# A nanobody against an alphaproteobacterial VOC family protein

The target was a VOC family protein from Alphaproteobacteria, and the binder a 115-residue nanobody.

Target sequence: MSTPISEHEPNLEQGPNLEHVNVTVTDPARTAELMNQIFGWKTRWHGPSLQGGYTYHVGTDDSYLALYTPSDPKDVDRNSKQTGNLNHVGVVVADLEAVEAQVKAAGFTPFNHANYKPGRRFYFHDNDNIEFEIVSYS

Starting design: QVQLVESGGALVQPGGSLRLSCAASGFTVSLYYMRWYRQAPGKEREWVAGMISDGSWTSYEDSVKGRFTISRDDARNTVYLQMNSLKPEDTAVYYCNVYAGKSYWGQGTQVTVSS

Folding the sequences together gives this model.
């Protein structure tokens, strides 16, 4: 009767799900490679954008970041306190220490380590100053 | 320290060709979106061409499409702009650019297209 979820069809029985967030980046190929290195995420698709520019989709079978660059991306200071701006991206991981090692290997600096039961976490900023919160509930 | 040094600008006749170089240091060009800009006298700096880090996409401003080609030599850590069929309106100072935590610019190289 039902299509298996493992065959990459959306599971709409549980209602609406967050499928992706689109983030403007300076180089989508580089950010996609960093996400592969740090999280093991894969490039789901890449190509020219309908609006002009270029896009990579990087994530898992169920969710992803859409990484978009226009032909002439503008350098603007990221300000997480500005209303409507992306504050951070949260990623749950099984092994916090292993992911932290990959963050350091990618050249980024983990900060704000915290242990709030039920979980532990740290943060980093990527090459475009996008803030990631990495959390483990294990 | 990130530095970009453009070279190769010259006086050329209309219809001529010129190759600009952007020698980079302090970072690896194949890991970044590299761009060329130009600024004509009395005008704002305008984007000309770009190449994303894995080379899967290059893009050009409409007025230079088919005439200009961005490329790079990863062994020399250098980005190029091949300019063919040059027109007087291509006269400008040409800059290369990278964003690596912040935007970095070279000092520019002057291209003058005149008979």

Numbering runs sequentially along each chain, without an antibody scheme. All structures and binding effects were computed and would need confirming by experiment.

The binder sat across target loops around Asp27 and Ser71, a neighboring helix and nearby strands. In CDR1, Tyr33 lay against target Thr26, Asp27 and Pro73, while Arg35 hydrogen-bonded to the Pro73 backbone. In CDR2, Ser53 bonded to target Asp27 and Arg30, and Asp54 to target Tyr56. Framework residues Tyr37 and Trp47 met target Asp72, and CDR3 reached target Thr26 and Asp75.

## The CDR loops along the Asp27 and Pro73 surface

Trial 1. With Arg35→Ile/Ile52→Val/Tyr99→Ser, the complex was predicted to form far less readily. No reliable pose emerged. Isoleucine could not supply arginine's hydrogen bond to target Pro73, and the smaller residues at 52 and 99 probably covered less of the target.

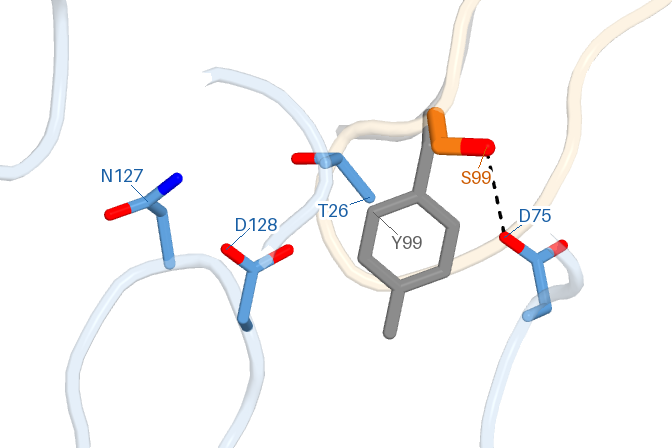
Tyr99→Ser near target Thr26 and Asp75, with the old side chain gray, the new one orange and target residues blue. Throughout, dashed lines are the polar contacts of just the one model drawn; the discussion ignores those that don't recur across predictions.

Trial 2. Asp54→Ala/Tyr99→Ile left predicted affinity about level with the current lead, and was not kept. Ala54 lost the bond to target Tyr56 and only grazed Ala29. Ile99 stayed against target Thr26 and exchanged Asp75 for Val76. Either both mutations were tolerated or their effects cancelled.

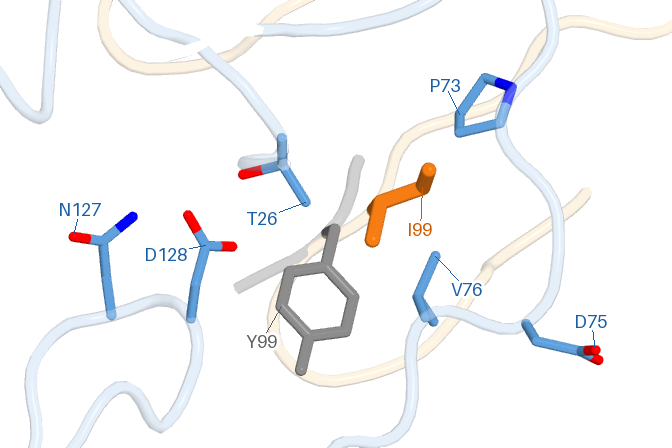
Tyr99→Ile with target Thr26, Asp75 and Val76.

Trial 3. Leu31→Glu/Tyr32→Asp/Ser53→Tyr/Asp54→Lys was a large setback for predicted binding. The binder could not be placed with confidence. Ser53 had fitted closely against target Asp27 and Arg30, where a ring may not fit, and the new acids may have been repelled by Asp27.

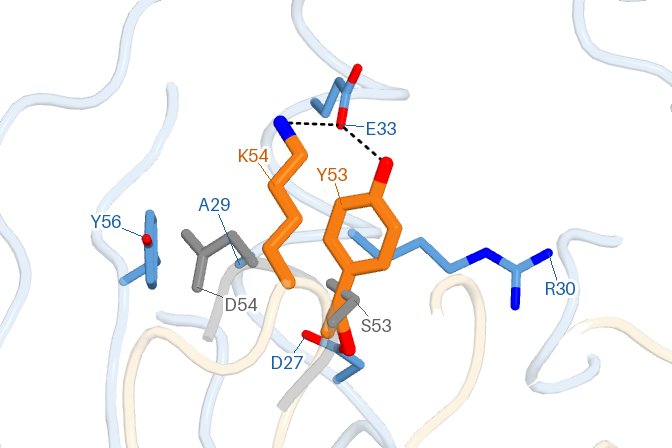
Ser53→Tyr and Asp54→Lys with target Asp27, Arg30 and Tyr56.

Trial 4. After Leu31→Asn/Tyr32→Ile/Tyr99→Trp/Ser103→Tyr, the modelled complex formed much less readily. Its pose was uncertain. Binder residues 31 and 32 had made only glancing contact, so crowding in CDR3, where Ser103 had bonded to target Asp75, was a plausible cause.

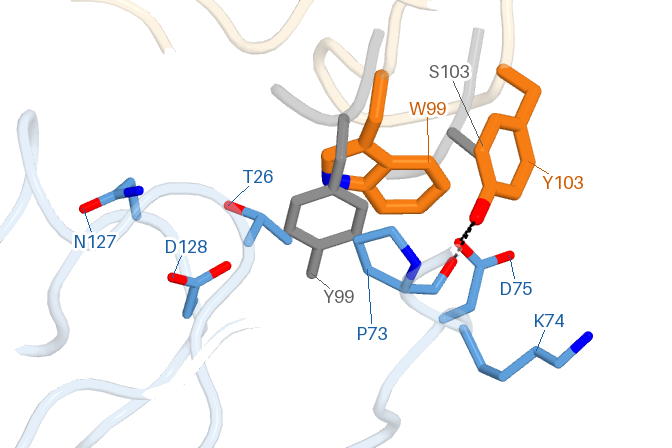
Tyr99→Trp and Ser103→Tyr with target Thr26 and Asp75.

Trial 5. Tyr32→Trp/Arg35→Asn/Ser56→Tyr lowered predicted affinity sharply. No dependable pose was found. Asparagine can donate hydrogen bonds, but it is uncharged and was perhaps too short to reach target Pro73 as arginine had.

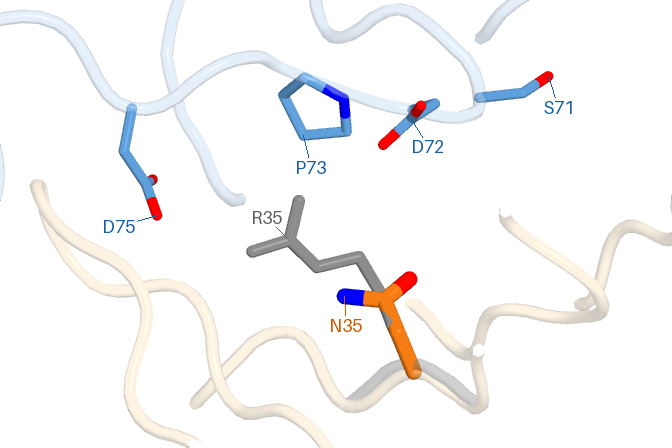
Arg35→Asn laid onto the earlier pose, with target Asp72 and Pro73.

Trial 6. Leu31→Gly/Arg35→Gly/Ser59→Thr was a major setback for computed binding. The pose was again unresolved. Of the replaced residues, only Arg35 had made a firm contact, which pointed to its loss, although the glycines could also have loosened CDR1.

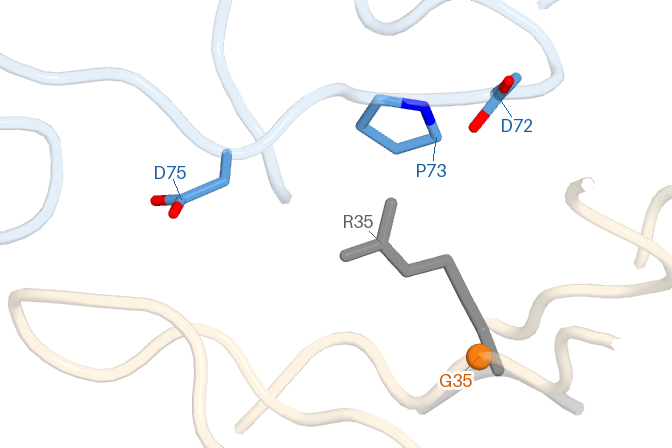
Arg35→Gly with target Asp72, Pro73 and Asp75.

Trial 7. With Tyr32→Trp/Tyr33→Arg, the complex was expected to form far more readily, and this became the current lead. Tyr32 had only brushed target Asp27, whereas Trp32 rested on Arg30 and Asn127. Arg33 kept tyrosine's packing and its bonds to target Asp27 and Ser71, adding bonds to Thr69 and the backbones of Thr26 and Pro70. A guanidinium group donates hydrogen bonds in several directions, which probably suited this cluster of oxygens. Neither mutation was tested alone.

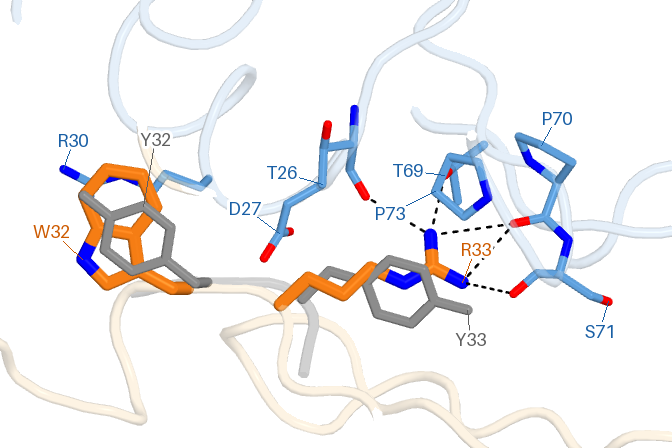
Tyr33→Arg and Tyr32→Trp with target Thr26, Asp27, Arg30, Thr69, Pro70 and Ser71.

## CDR3 and the contacts around Arg30

Trial 8. Leu31→Ser/Tyr99→Ile/Gly101→Ser/Lys102→Gln raised predicted affinity, and the current lead took on all four mutations. The contacts did not explain the gain. Ser31 lost a backbone bond to target Arg30, and Ile99 kept Thr26 but left Asp75. Binder residue 101 still only skimmed target Asn127, and 102 made no lasting contact.

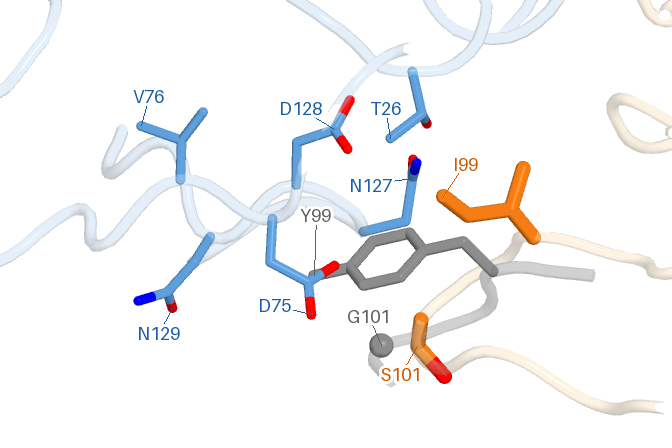
Tyr99→Ile and Gly101→Ser with target Thr26, Asp75 and Asn127.

Trial 9. Ser31→Pro/Asp54→Glu/Ile99→Leu/Ser101→Leu was a large setback for modelled binding. Leu99 added packing on target Pro73 and Asp75, and Leu101 reached Val76, Asp128 and Asn129. However, Glu54 lost the bond to target Tyr56, Trp32 left Asn127, and Arg33 lost its hold on Asp27. Proline or the bulkier CDR3 may have displaced CDR1.

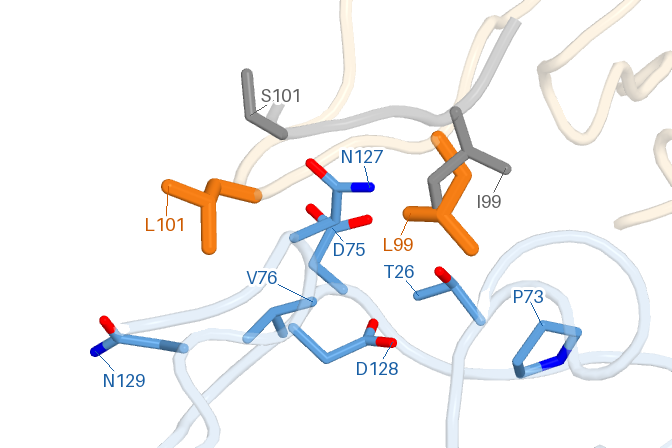
Ile99→Leu and Ser101→Leu with target Thr26, Pro73, Val76 and Asp128.

Trial 10. With Ser31→Gly/Ser53→Asp/Asp54→Tyr/Ile99→Ser, the complex was predicted to form much less readily. It had no trustworthy pose. Asp53 would have put a carboxylate beside target Asp27, where serine had hydrogen-bonded, and Ser99 offered little to pack on Thr26.

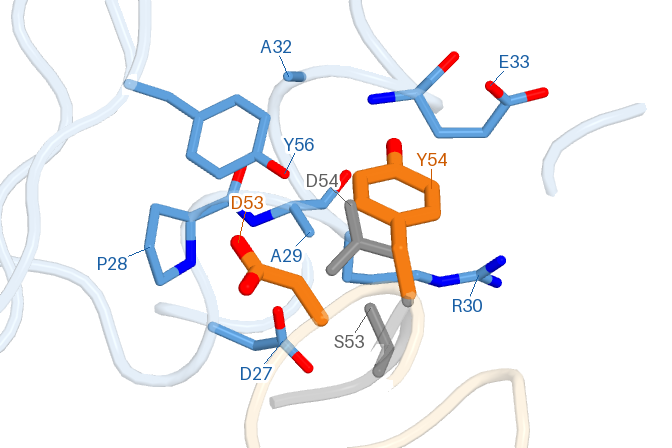
Ser53→Asp and Asp54→Tyr laid onto the earlier pose, with target Asp27, Arg30 and Tyr56.

## The site between Thr26 and Ser71

Trial 11. Ser31→Asn/Arg33→Val/Ala100→Val greatly lowered computed affinity. No clear binding position emerged. Binder residues 31 and 100 had been peripheral, so the likeliest cause was valine's inability to replace arginine's bonds to target Thr26, Thr69, Pro70 and Ser71.

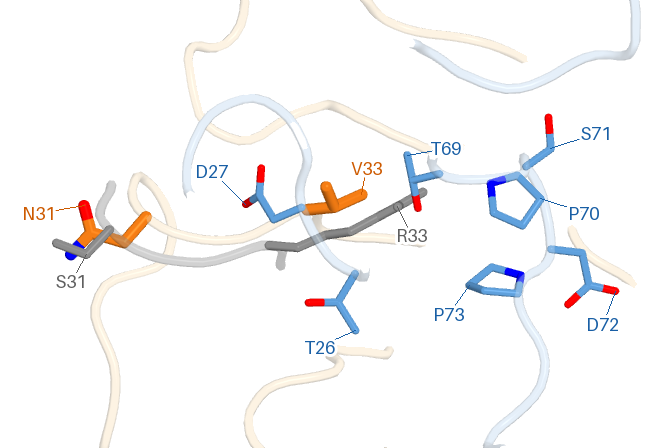
Arg33→Val and Ser31→Asn with target Thr26, Asp27, Pro70 and Ser71.

Trial 12. Ser31→Glu/Arg33→Thr/Ser53→Phe/Trp57→Leu was a severe setback for predicted binding. The placement was unreliable. Threonine lacked arginine's reach, phenylalanine lacked serine's hydroxyl for target Asp27, and leucine offered less surface than Trp57 had laid over target Gly53, Tyr54, Thr69 and Ser71.

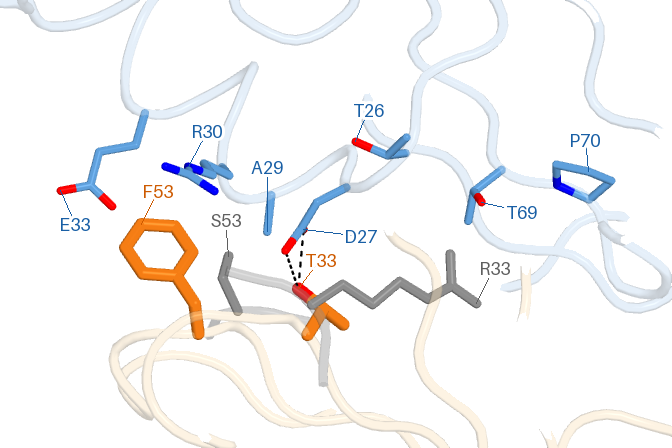
Arg33→Thr and Ser53→Phe with target Thr26, Asp27, Arg30 and Thr69.

Trial 13. After Arg33→Gln/Arg35→Thr/Ser53→Thr/Asp54→Val, the complex was expected to form far less readily. No credible pose resulted. Gln33 and Thr53 remained polar, but both arginine charges were gone, including the one Arg35 now paired with target Asp72. Polarity alone seemed insufficient on this acidic surface.

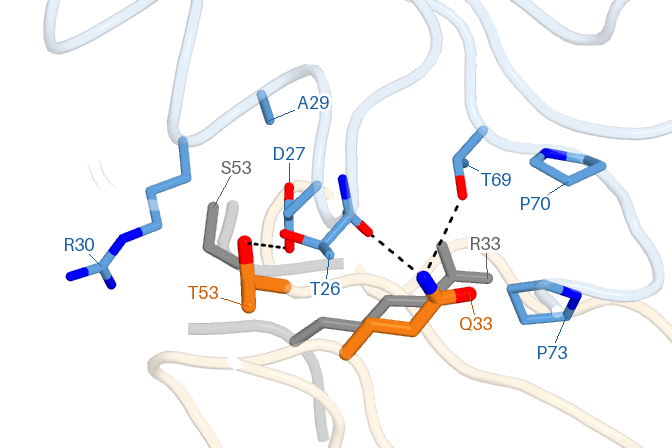
Arg33→Gln and Ser53→Thr with target Thr26, Asp27, Arg30 and Pro70.

## The rim at His46 and Asn127

Trial 14. Ser56→Phe/Ser59→Asn/Ala100→Lys raised predicted affinity and was carried into the current lead. Binder residue 56 traded a hydrogen bond with target Tyr56 for ring packing on His46. Asn59 bonded to the backbone of target Ser71, where serine had only packed, and Lys100 stayed marginal at Asn127. The new contacts plausibly outweighed the packing that Ile52 lost on target Pro28 and Trp57 on Ser71.

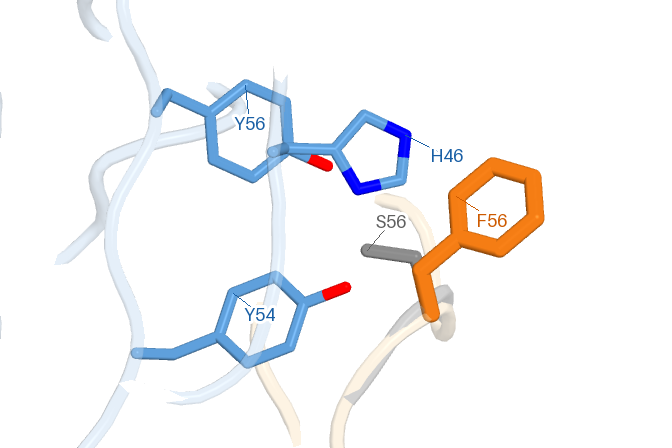
Ser56→Phe with target His46, Tyr54 and Tyr56.

Trial 15. Trp32→Tyr/Ser101→Gly was a setback for modelled binding. Tyr32 still packed on target Arg30 and gained a hydrogen bond to it, but no longer reached Asn127. Binder residue 101 made little contact either way, suggesting that the broader indole mattered, though glycine's flexibility could have contributed.

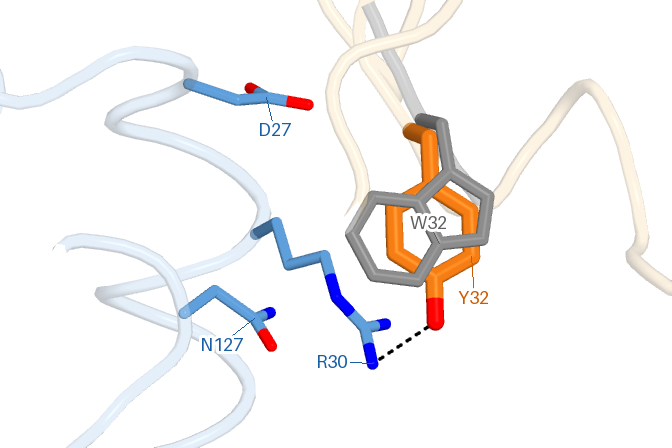
Trp32→Tyr with target Asp27, Arg30 and Asn127.

Trial 16. With Ser31→Glu/Asp54→Trp/Phe56→Tyr/Ile99→Thr, the complex was predicted to form far less readily. Glu31 retained a backbone bond that Ser31 had regained with target Arg30. Trp54 spread over target Ala29, Arg30 and Glu33 but lost the bond to Tyr56. The binder's Tyr56 left target His46, and Thr99 left Thr26. The added bulk apparently did not repay these losses.

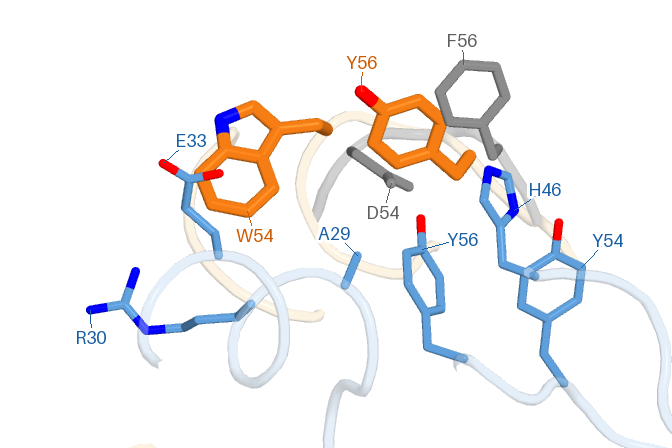
Asp54→Trp and Phe56→Tyr with target Ala29, Arg30, Glu33, His46 and Tyr56.

## The complete interface

The best design came from trial 14 and combined the mutations of trials 7, 8 and 14. It had a confidently modelled interface and far better predicted binding than the start.

Final design: QVQLVESGGALVQPGGSLRLSCAASGFTVSSWRMRWYRQAPGKEREWVAGMISDGFWTNYEDSVKGRFTISRDDARNTVYLQMNSLKPEDTAVYYCNVIKSQSYWGQGTQVTVSS

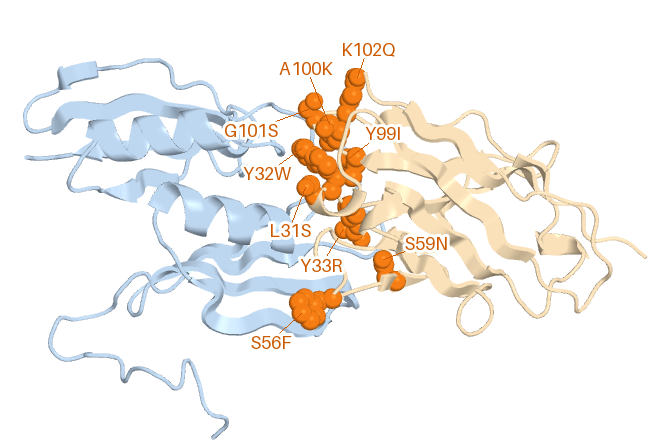
The final complex, with the target pale blue, the binder pale orange and side chains that differ from the start as orange spheres.

The predictions favored a polar core on the binder: Arg33 among the oxygens of target Thr26 and Thr69 to Ser71, Arg35 at Asp72 and Pro73, and a small Ser53 at Asp27. Every variant that replaced one of these fared far worse, though always with other mutations present.

Around that core, they favored Trp32 spanning target Arg30 and Asn127, Phe56 on His46, Trp57 over Gly53 and Tyr54, Asn59 at the Ser71 backbone, and Ile99 on Thr26. Framework Tyr37 and Trp47 met target Asp72 but were never varied. Binder position 54 appeared to suit aspartate and possibly tolerate alanine.

The predictions argued against shortening or neutralizing either arginine, placing bulk or negative charge at 53, putting small polar residues at 99, and adding peripheral packing at the expense of the central hydrogen bonds.